Q: A phenylalanine set among several prolines marks this site on a bacterial EVE domain protein. The target sequence is: MDRDDRGSSAMAYWLFKSEPDCFSFDDLMASPERSTGWDGIRNYQARNFLRDQVRRGDLVLYYHSNAKPPGIAGIAEVVREAHPDPTAFDPEADHYDPKSDPDDPTWFQVTIRAVRPIDPPLDLPRLRAEPRLDGLELLRKGSRLSIQPVGPEHWSVIEGLIADAAPGPKSKARTKLRPA

The starting minibinder is: MTKEEIRQTEKVRRAVKAARAAVKEVLDKNPGLNPIARRDLEAIDVKLGVAALILKYLLKDAYRDQ

Co-folded model of the target and the binder:
Amino acid sequence: MDRDDRGSSAMAYWLFKSEPDCFSFDDLMASPERSTGWDGIRNYQARNFLRDQVRRGDLVLYYHSNAKPPGIAGIAEVVREAHPDPTAFDPEADHYDPKSDPDDPTWFQVTIRAVRPIDPPLDLPRLRAEPRLDGLELLRKGSRLSIQPVGPEHWSVIEGLIADAAPGPKSKARTKLRPA
Amino acid sequence: MTKEEIRQTEKVRRAVKAARAAVKEVLDKNPGLNPIARRDLEAIDVKLGVAALILKYLLKDAYRDQ
Repeated sequence: MDRDDRGSSAMAYWLFKSEPDCFSFDDLMASPERSTGWDGIRNYQARNFLRDQVRRGDLVLYYHSNAKPPGIAGIAEVVREAHPDPTAFDPEADHYDPKSDPDDPTWFQVTIRAVRPIDPPLDLPRLRAEPRLDGLELLRKGSRLSIQPVGPEHWSVIEGLIADAAPGPKSKARTKLRPA
Repeated sequence: MTKEEIRQTEKVRRAVKAARAAVKEVLDKNPGLNPIARRDLEAIDVKLGVAALILKYLLKDAYRDQ
């Protein structure tokens, strides 16, 4: 048990990509307990993040890829740390891996729960226009990584961008990202 | 999970592992097994392995929360 410690105790921030036609933030909010297993990850770097670094309580920017425009559609929280992805063993599943061995699983999922929607989404053009987000993996040309770390400084900038876009009075805008 | 739920789940895991061992014994001791039966038992072996794996991680999480 203790040998499976997955990194430091500090809260971390992440960005997960989903195609909204496949599974949108609205679909997540409609799911039982507003939760889903984040299965189907088949990239080794993304798997390593899930297996080794994502922790319960971490926050997730839910990014709608292939939307028009693409953007951050909500915030989720990790509620179950890495556990095996059973779709890897199911020949009927889209992400079946016939080399999977239940005695030495390769592929892992985490469970996330919706915290709140971001409406309107914080779109990719707005993120690209923000120089304080220089170095964010999402904005790197050619990045294909669907599970990405977000540094605390970048997280703080994104929080501010979300708050500035919110309609109505401004005095509590920055706290909208921390629901009770 | 409560301590009683953990104890009951451990019992399920032991039963699944025992069933898997029995399937493996049939496969190992019967080289003349017809090919359809062999294929089905090999599939069952994998399914029981996955069930045991799921139970392992369910219990790991439960012990971590103790």

How much of what follows is measured?

A: None: the structures are computed, and each verdict reflects predicted interface quality, with no experiment behind it. Each candidate is made from, and compared with, the incumbent, the best design so far.

Q: What happens when the binder takes G49D, L53K and K60Q?

A: On the binder's second helix, Leu53 rests against the target's Pro84, Phe89, Pro102 and Pro105, while Gly49 grazes Pro102 and Lys60 has no lasting contact. The candidate comes out far behind in the prediction, with no reliable placement on the target. Putting charges against nonpolar rings is the likely problem.

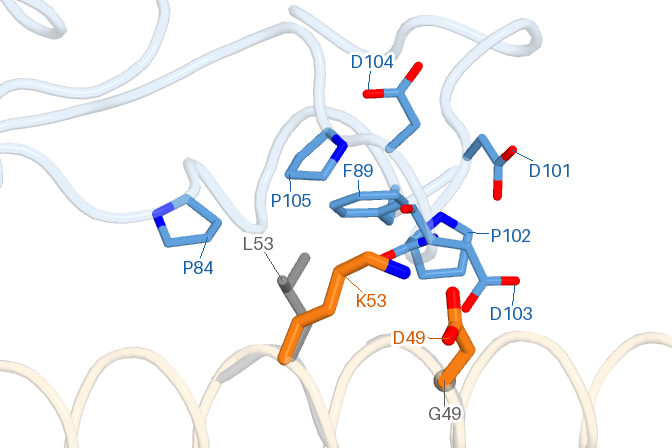
L53K and G49D are overlaid on the incumbent near target Pro84, Phe89 and Pro102, with old side chains gray, new ones orange and target residues blue. Each close-up shows one of several predicted models, with close polar atoms joined by dashes; a bond that most other predictions lack is treated as absent in the text.

Q: And R20F, Y57G and R64Q?

A: Arg20, on the first helix, and Arg64, on the second, form salt bridges with the target's Asp103 and Glu81 respectively, and Tyr57 lies against its His83 and Pro84. These edits are computed to be strongly unfavorable. No dependable binding mode remains, plausibly because two charge pairs and an aromatic contact vanish together.

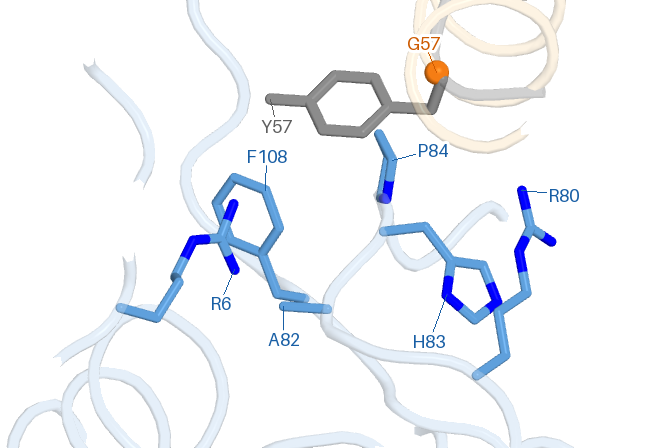
Y57G is overlaid on the incumbent beside target His83, Pro84 and Phe108.

Q: What about R20K, L53I and R64G?

A: This alters both bridging arginines and the leucine among the target's prolines, and is expected to hurt badly. The binder's position becomes uncertain. Isoleucine branches closer to the backbone than leucine, and glycine can loosen a helix, but neither can be singled out.

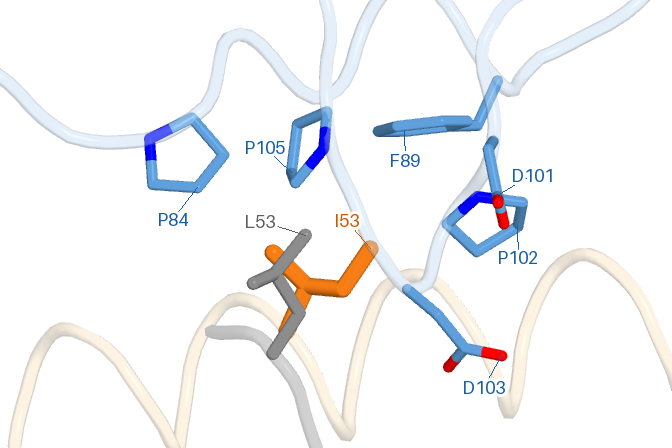
L53I is shown with target Pro84, Phe89, Pro102 and Pro105.

Q: How do R20N and V50F fare?

A: Arg20 pairs with target Asp103, and Val50 touches target Phe89 and Pro102. The candidate falls behind in the prediction. Asn20 has no regular partner, while Phe50 meets target Pro86 and Phe89 but leaves Pro102. The ring apparently fails to repay the lost contacts.

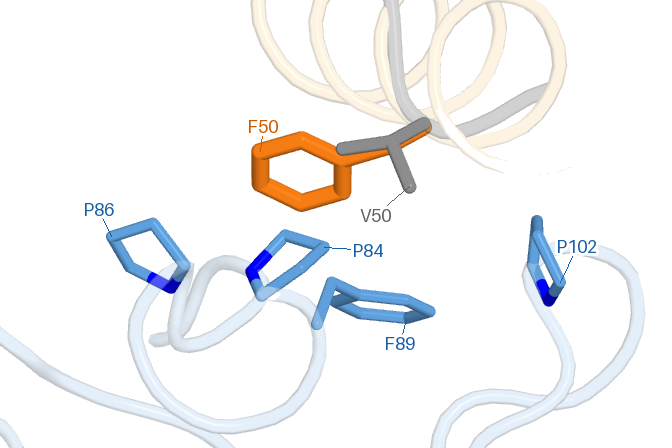
V50F appears beside target Pro86, Phe89 and Pro102.

Q: What comes of L53V, L58I and R64N?

A: Leu53 sits in the target's proline cluster, Leu58 brushes its Arg80, and Arg64 bridges to its Glu81. The combination is computed to be unfavorable. Val53 keeps target Pro84 and Pro105 but loses Phe89 and Pro102, probably for lack of reach. Ile58 still brushes Arg80, and Asn64 gives up the bridge.

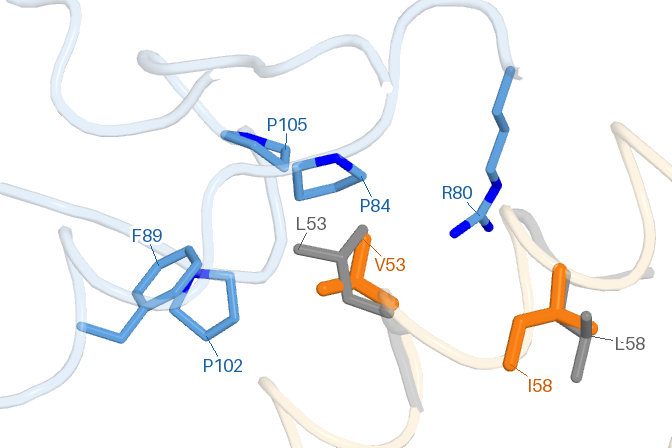
L53V and L58I are shown with target Arg80, Pro84, Phe89 and Pro105.

Q: What do V50T and L53Q do?

A: Both old residues press against target Phe89 and Pro102, with Leu53 also reaching Pro84 and Pro105. The pair comes out far behind in the prediction, and no trustworthy placement emerges. The sizes are similar, so the likelier cost is burying polar groups against rings that offer them no good hydrogen bonds.

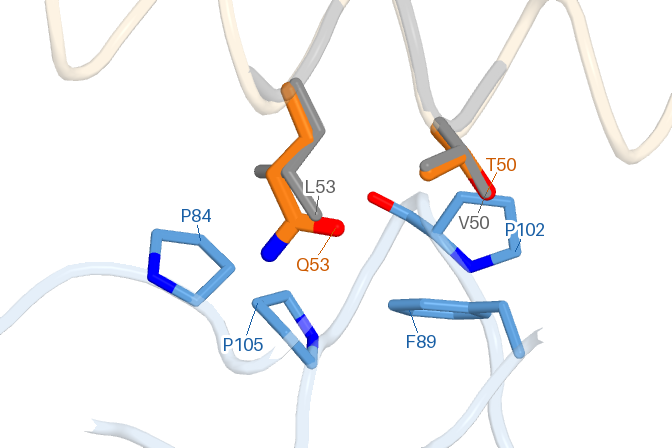
L53Q and V50T are overlaid on the incumbent near target Pro84, Phe89, Pro102 and Pro105.

Q: Suppose the edits are K60I, Y63F and R64Y?

A: Of the old residues, only Arg64 holds the target consistently, through Glu81. The set is expected to hurt. Ile60 and Phe63 stay unengaged, Tyr64 leans on target Arg56, and the binder's Asp61 gains a salt bridge to that same arginine. These gains seem not to replace the pairing with Glu81.

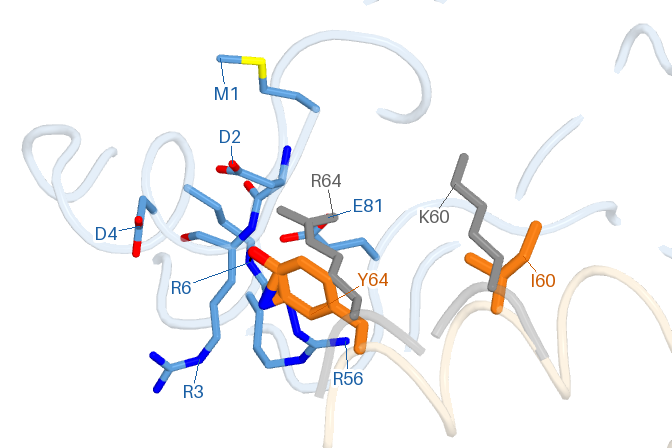
R64Y and K60I appear with target Arg56 and Glu81.

Q: How about N34D, A43R and I54M?

A: Asn34 lies in the binder's loop, and Ala43 and Ile54 on its second helix, none in regular contact with the target. The candidate comes out about level in the prediction, so the starting design stays. The replacements find no partners either, which probably explains the tie.

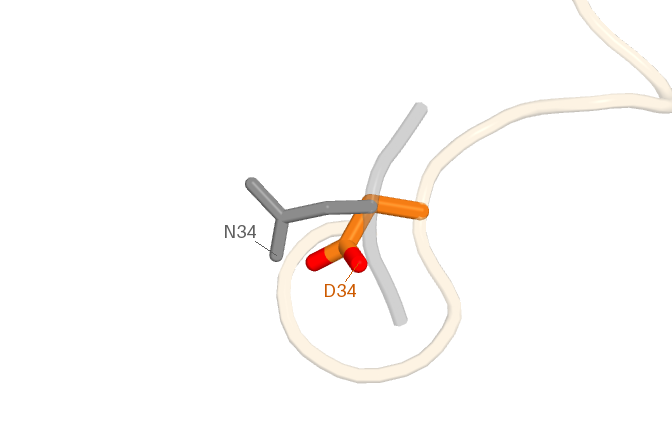
N34D is shown with no target residue near enough to draw.

Q: Where do R20M and L58H lead?

A: Arg20 bridges to target Asp103, while Leu58 only skims target Arg80. The edits are computed to be very unfavorable, leaving the binding mode unresolved. Methionine cannot form the salt bridge, a plausible cause, though the histidine may contribute.

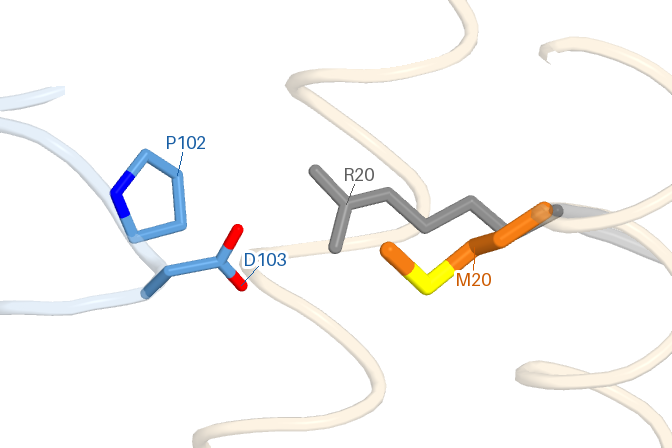
R20M appears beside target Pro102 and Asp103.

Q: And R13E with V46F?

A: Arg13, on the first helix, has no lasting target contact, and Val46, on the second, just grazes target Pro102. This candidate comes out ahead in the prediction and becomes the incumbent, carrying both edits forward. Phe46 rests against target Phe89 and Pro102, while Glu13 stays unengaged. The larger ring probably covers more nonpolar surface, although its effect is not isolated.

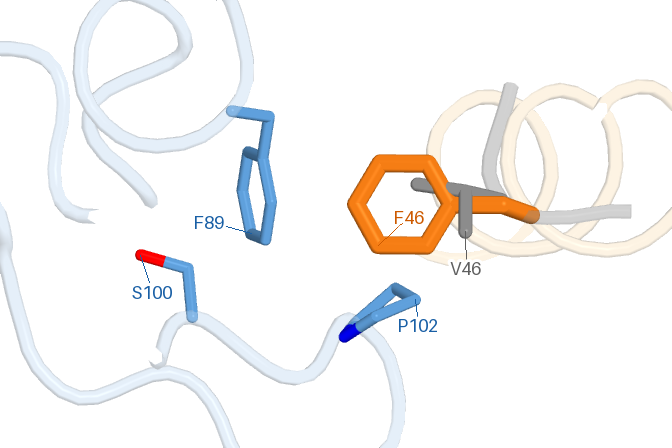
V46F is shown with target Phe89, Ser100 and Pro102.

Q: What happens with L53Y and Y57Q?

A: Leu53 nestles among the target's prolines and Phe89, and Tyr57 covers its His83 and Pro84. The pair is expected to hurt severely, with no credible placement. Tyrosine may be too bulky for the leucine's space, and glutamine lacks the flat face of the ring it replaces.

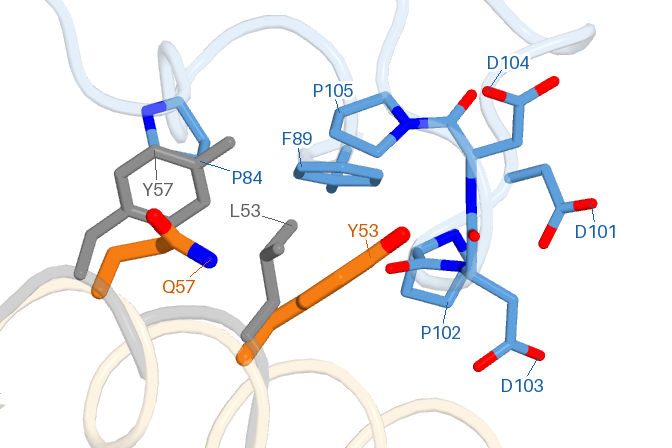
L53Y and Y57Q are overlaid on the incumbent near target Pro84, Phe89 and Pro105.

Q: How do D61Q and D65V turn out?

A: Near the binder's end, Asp61 forms a salt bridge with target Arg80, and Asp65 with target Arg56. The candidate lands behind in the prediction. Gln61 still lies against Arg80 and hydrogen-bonds to it, but Val65 hardly reaches Arg56. Neutral side chains appear to be poorer partners for these arginines.

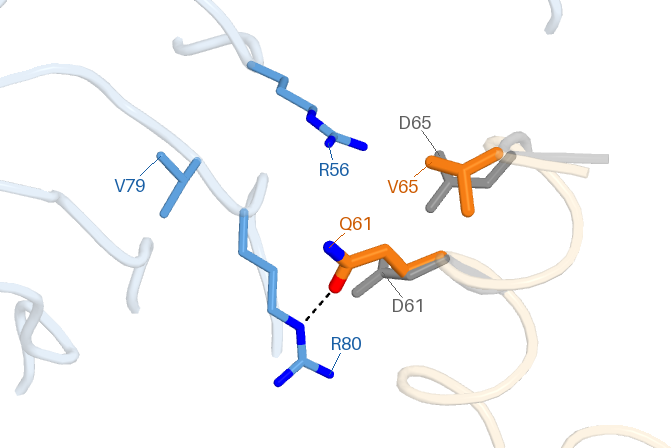
D61Q and D65V appear with target Arg56 and Arg80.

Q: What of F46H and Y57N?

A: Phe46 meets target Phe89 and Pro102, and Tyr57 meets target His83 and Pro84. Replacing both is computed to be highly unfavorable. The binder has no settled position, perhaps because smaller, more polar side chains cover these rings poorly.

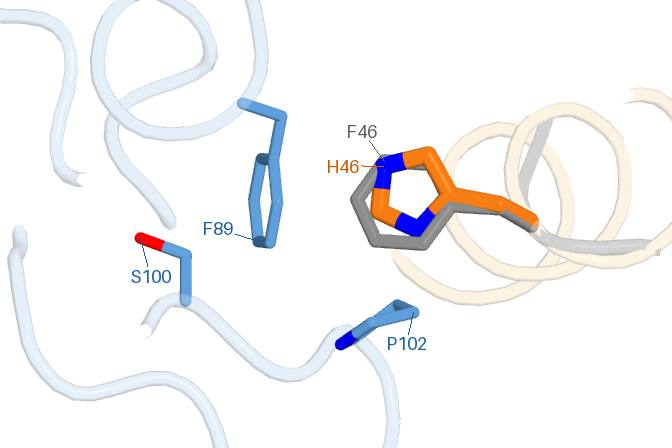
F46H is overlaid on the incumbent beside target Phe89, Ser100 and Pro102.

Q: Suppose F46V comes with D61Q and R64D?

A: Phe46 lies on target Phe89 and Pro102, while Asp61 and Arg64 pair with target Arg80 and Glu81. The trio is expected to hurt. Val46 merely grazes Pro102, Gln61 touches Arg80 without a salt bridge, and Asp64 loses Glu81, whose charge it now shares. Any of these losses could contribute.

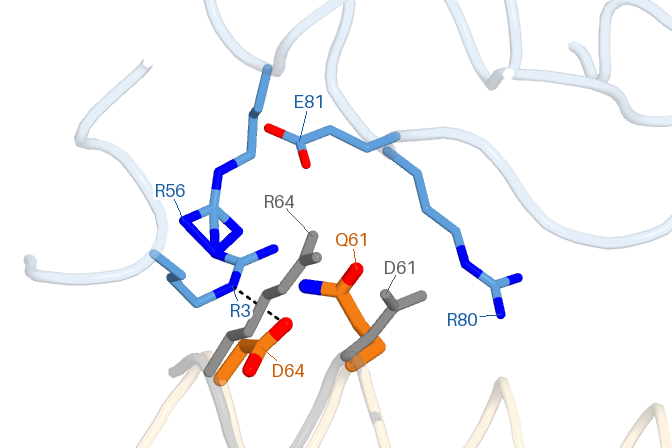
D61Q and R64D are shown with target Arg56, Arg80 and Glu81.

Q: What do K11E and D28E bring?

A: Lys11 and Asp28 sit on the first helix without regular target partners. The edits are computed to be roughly neutral and are not kept. Neither glutamate engages the target, so the interface presumably changes little.

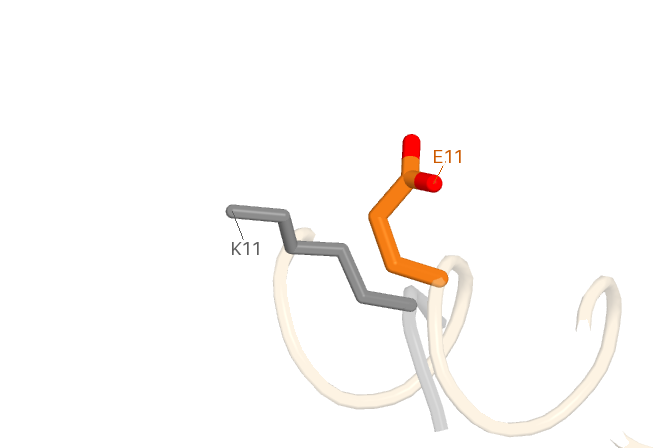
K11E is shown with no target residue within drawing range.

Q: And Y57K with L58I?

A: Tyr57 rests on target His83 and Pro84, and Leu58 brushes target Arg80. The prediction puts this candidate far behind, without a reliable binding mode. An earlier candidate keeps its placement with Ile58, so suspicion falls mainly on trading the aromatic ring for a flexible, charged chain.

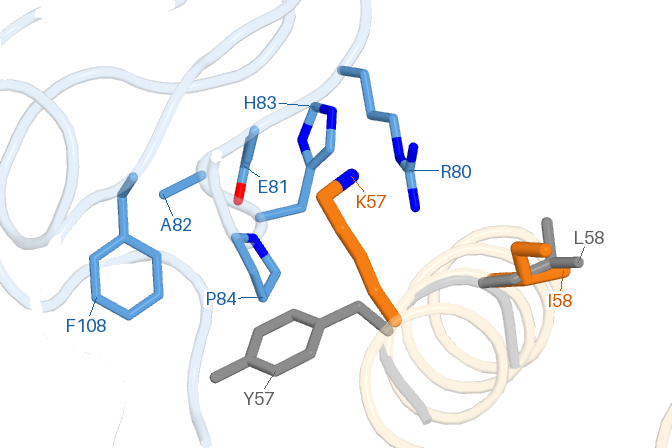
Y57K and L58I are overlaid on the incumbent near target Arg80, His83 and Pro84.

Q: How do F46E and R64K fare?

A: Phe46 covers target Phe89 and Pro102, and Arg64 pairs with target Glu81. The result is computed to be unfavorable. Lys64 preserves the salt bridge, whereas Glu46 only skims target Ser100 and Pro102, making the lost ring the likelier cause.

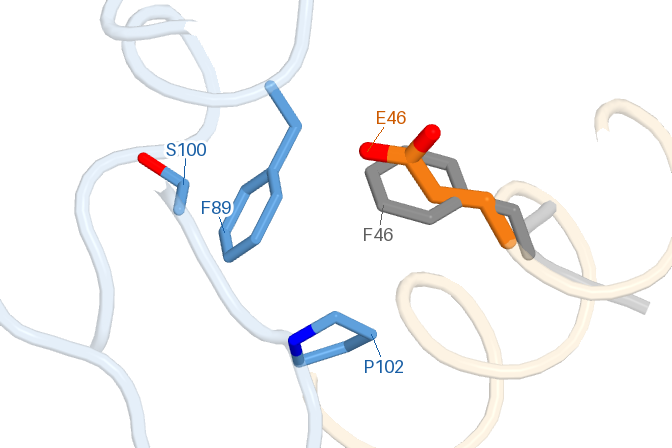
F46E appears beside target Phe89, Ser100 and Pro102.

Q: What comes of D28E, D45S and I54F?

A: None of Asp28, Asp45 and Ile54 touches the target consistently. The set is expected to help, and all three edits are kept. Phe54 reaches target Pro84, Pro86 and Phe89, while Glu28 and Ser45 stay unengaged. A broad, rigid ring plausibly fills space that isoleucine and methionine miss, though D45S may also matter.

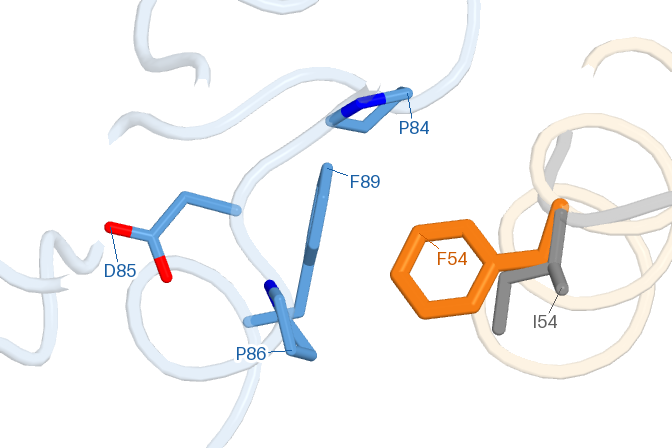
I54F is shown with target Pro84, Pro86 and Phe89.

Q: Which design is best overall?

A: The one carrying R13E, D28E, D45S, V46F and I54F. It comes out far ahead of the start in the prediction, with a confidently modelled interface. Its sequence is: MTKEEIRQTEKVERAVKAARAAVKEVLEKNPGLNPIARRDLEAISFKLGVAALFLKYLLKDAYRDQ

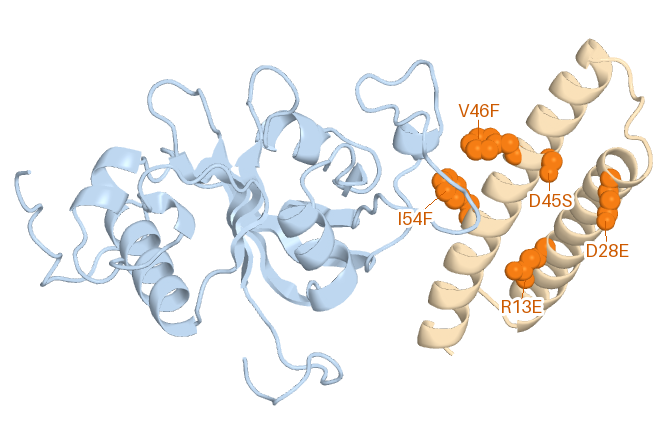
The final complex shows the target in pale blue and the binder in pale orange, with side chains that differ from the start as orange spheres.

Q: What does this target want from a binder?

A: The predictions favor a nonpolar helix face against the target's Phe89 and neighboring prolines. The binder's Leu53 sits at its center, with Val50 alongside, and every candidate replacing that leucine falls behind, though always with other edits present. Aromatic rings extend the face: Phe46, Phe54 and Tyr57, which in the final design meets target His83, Pro84 and Phe108.

Around that patch, the predictions favor complementary charges: binder Arg20 and Arg64 for target Asp103 and Glu81, and binder Asp61 and Asp65 for target Arg80 and Arg56. They disfavor putting polar or charged side chains on the nonpolar face, changing the leucine's size or shape, and giving up the rings or salt bridges.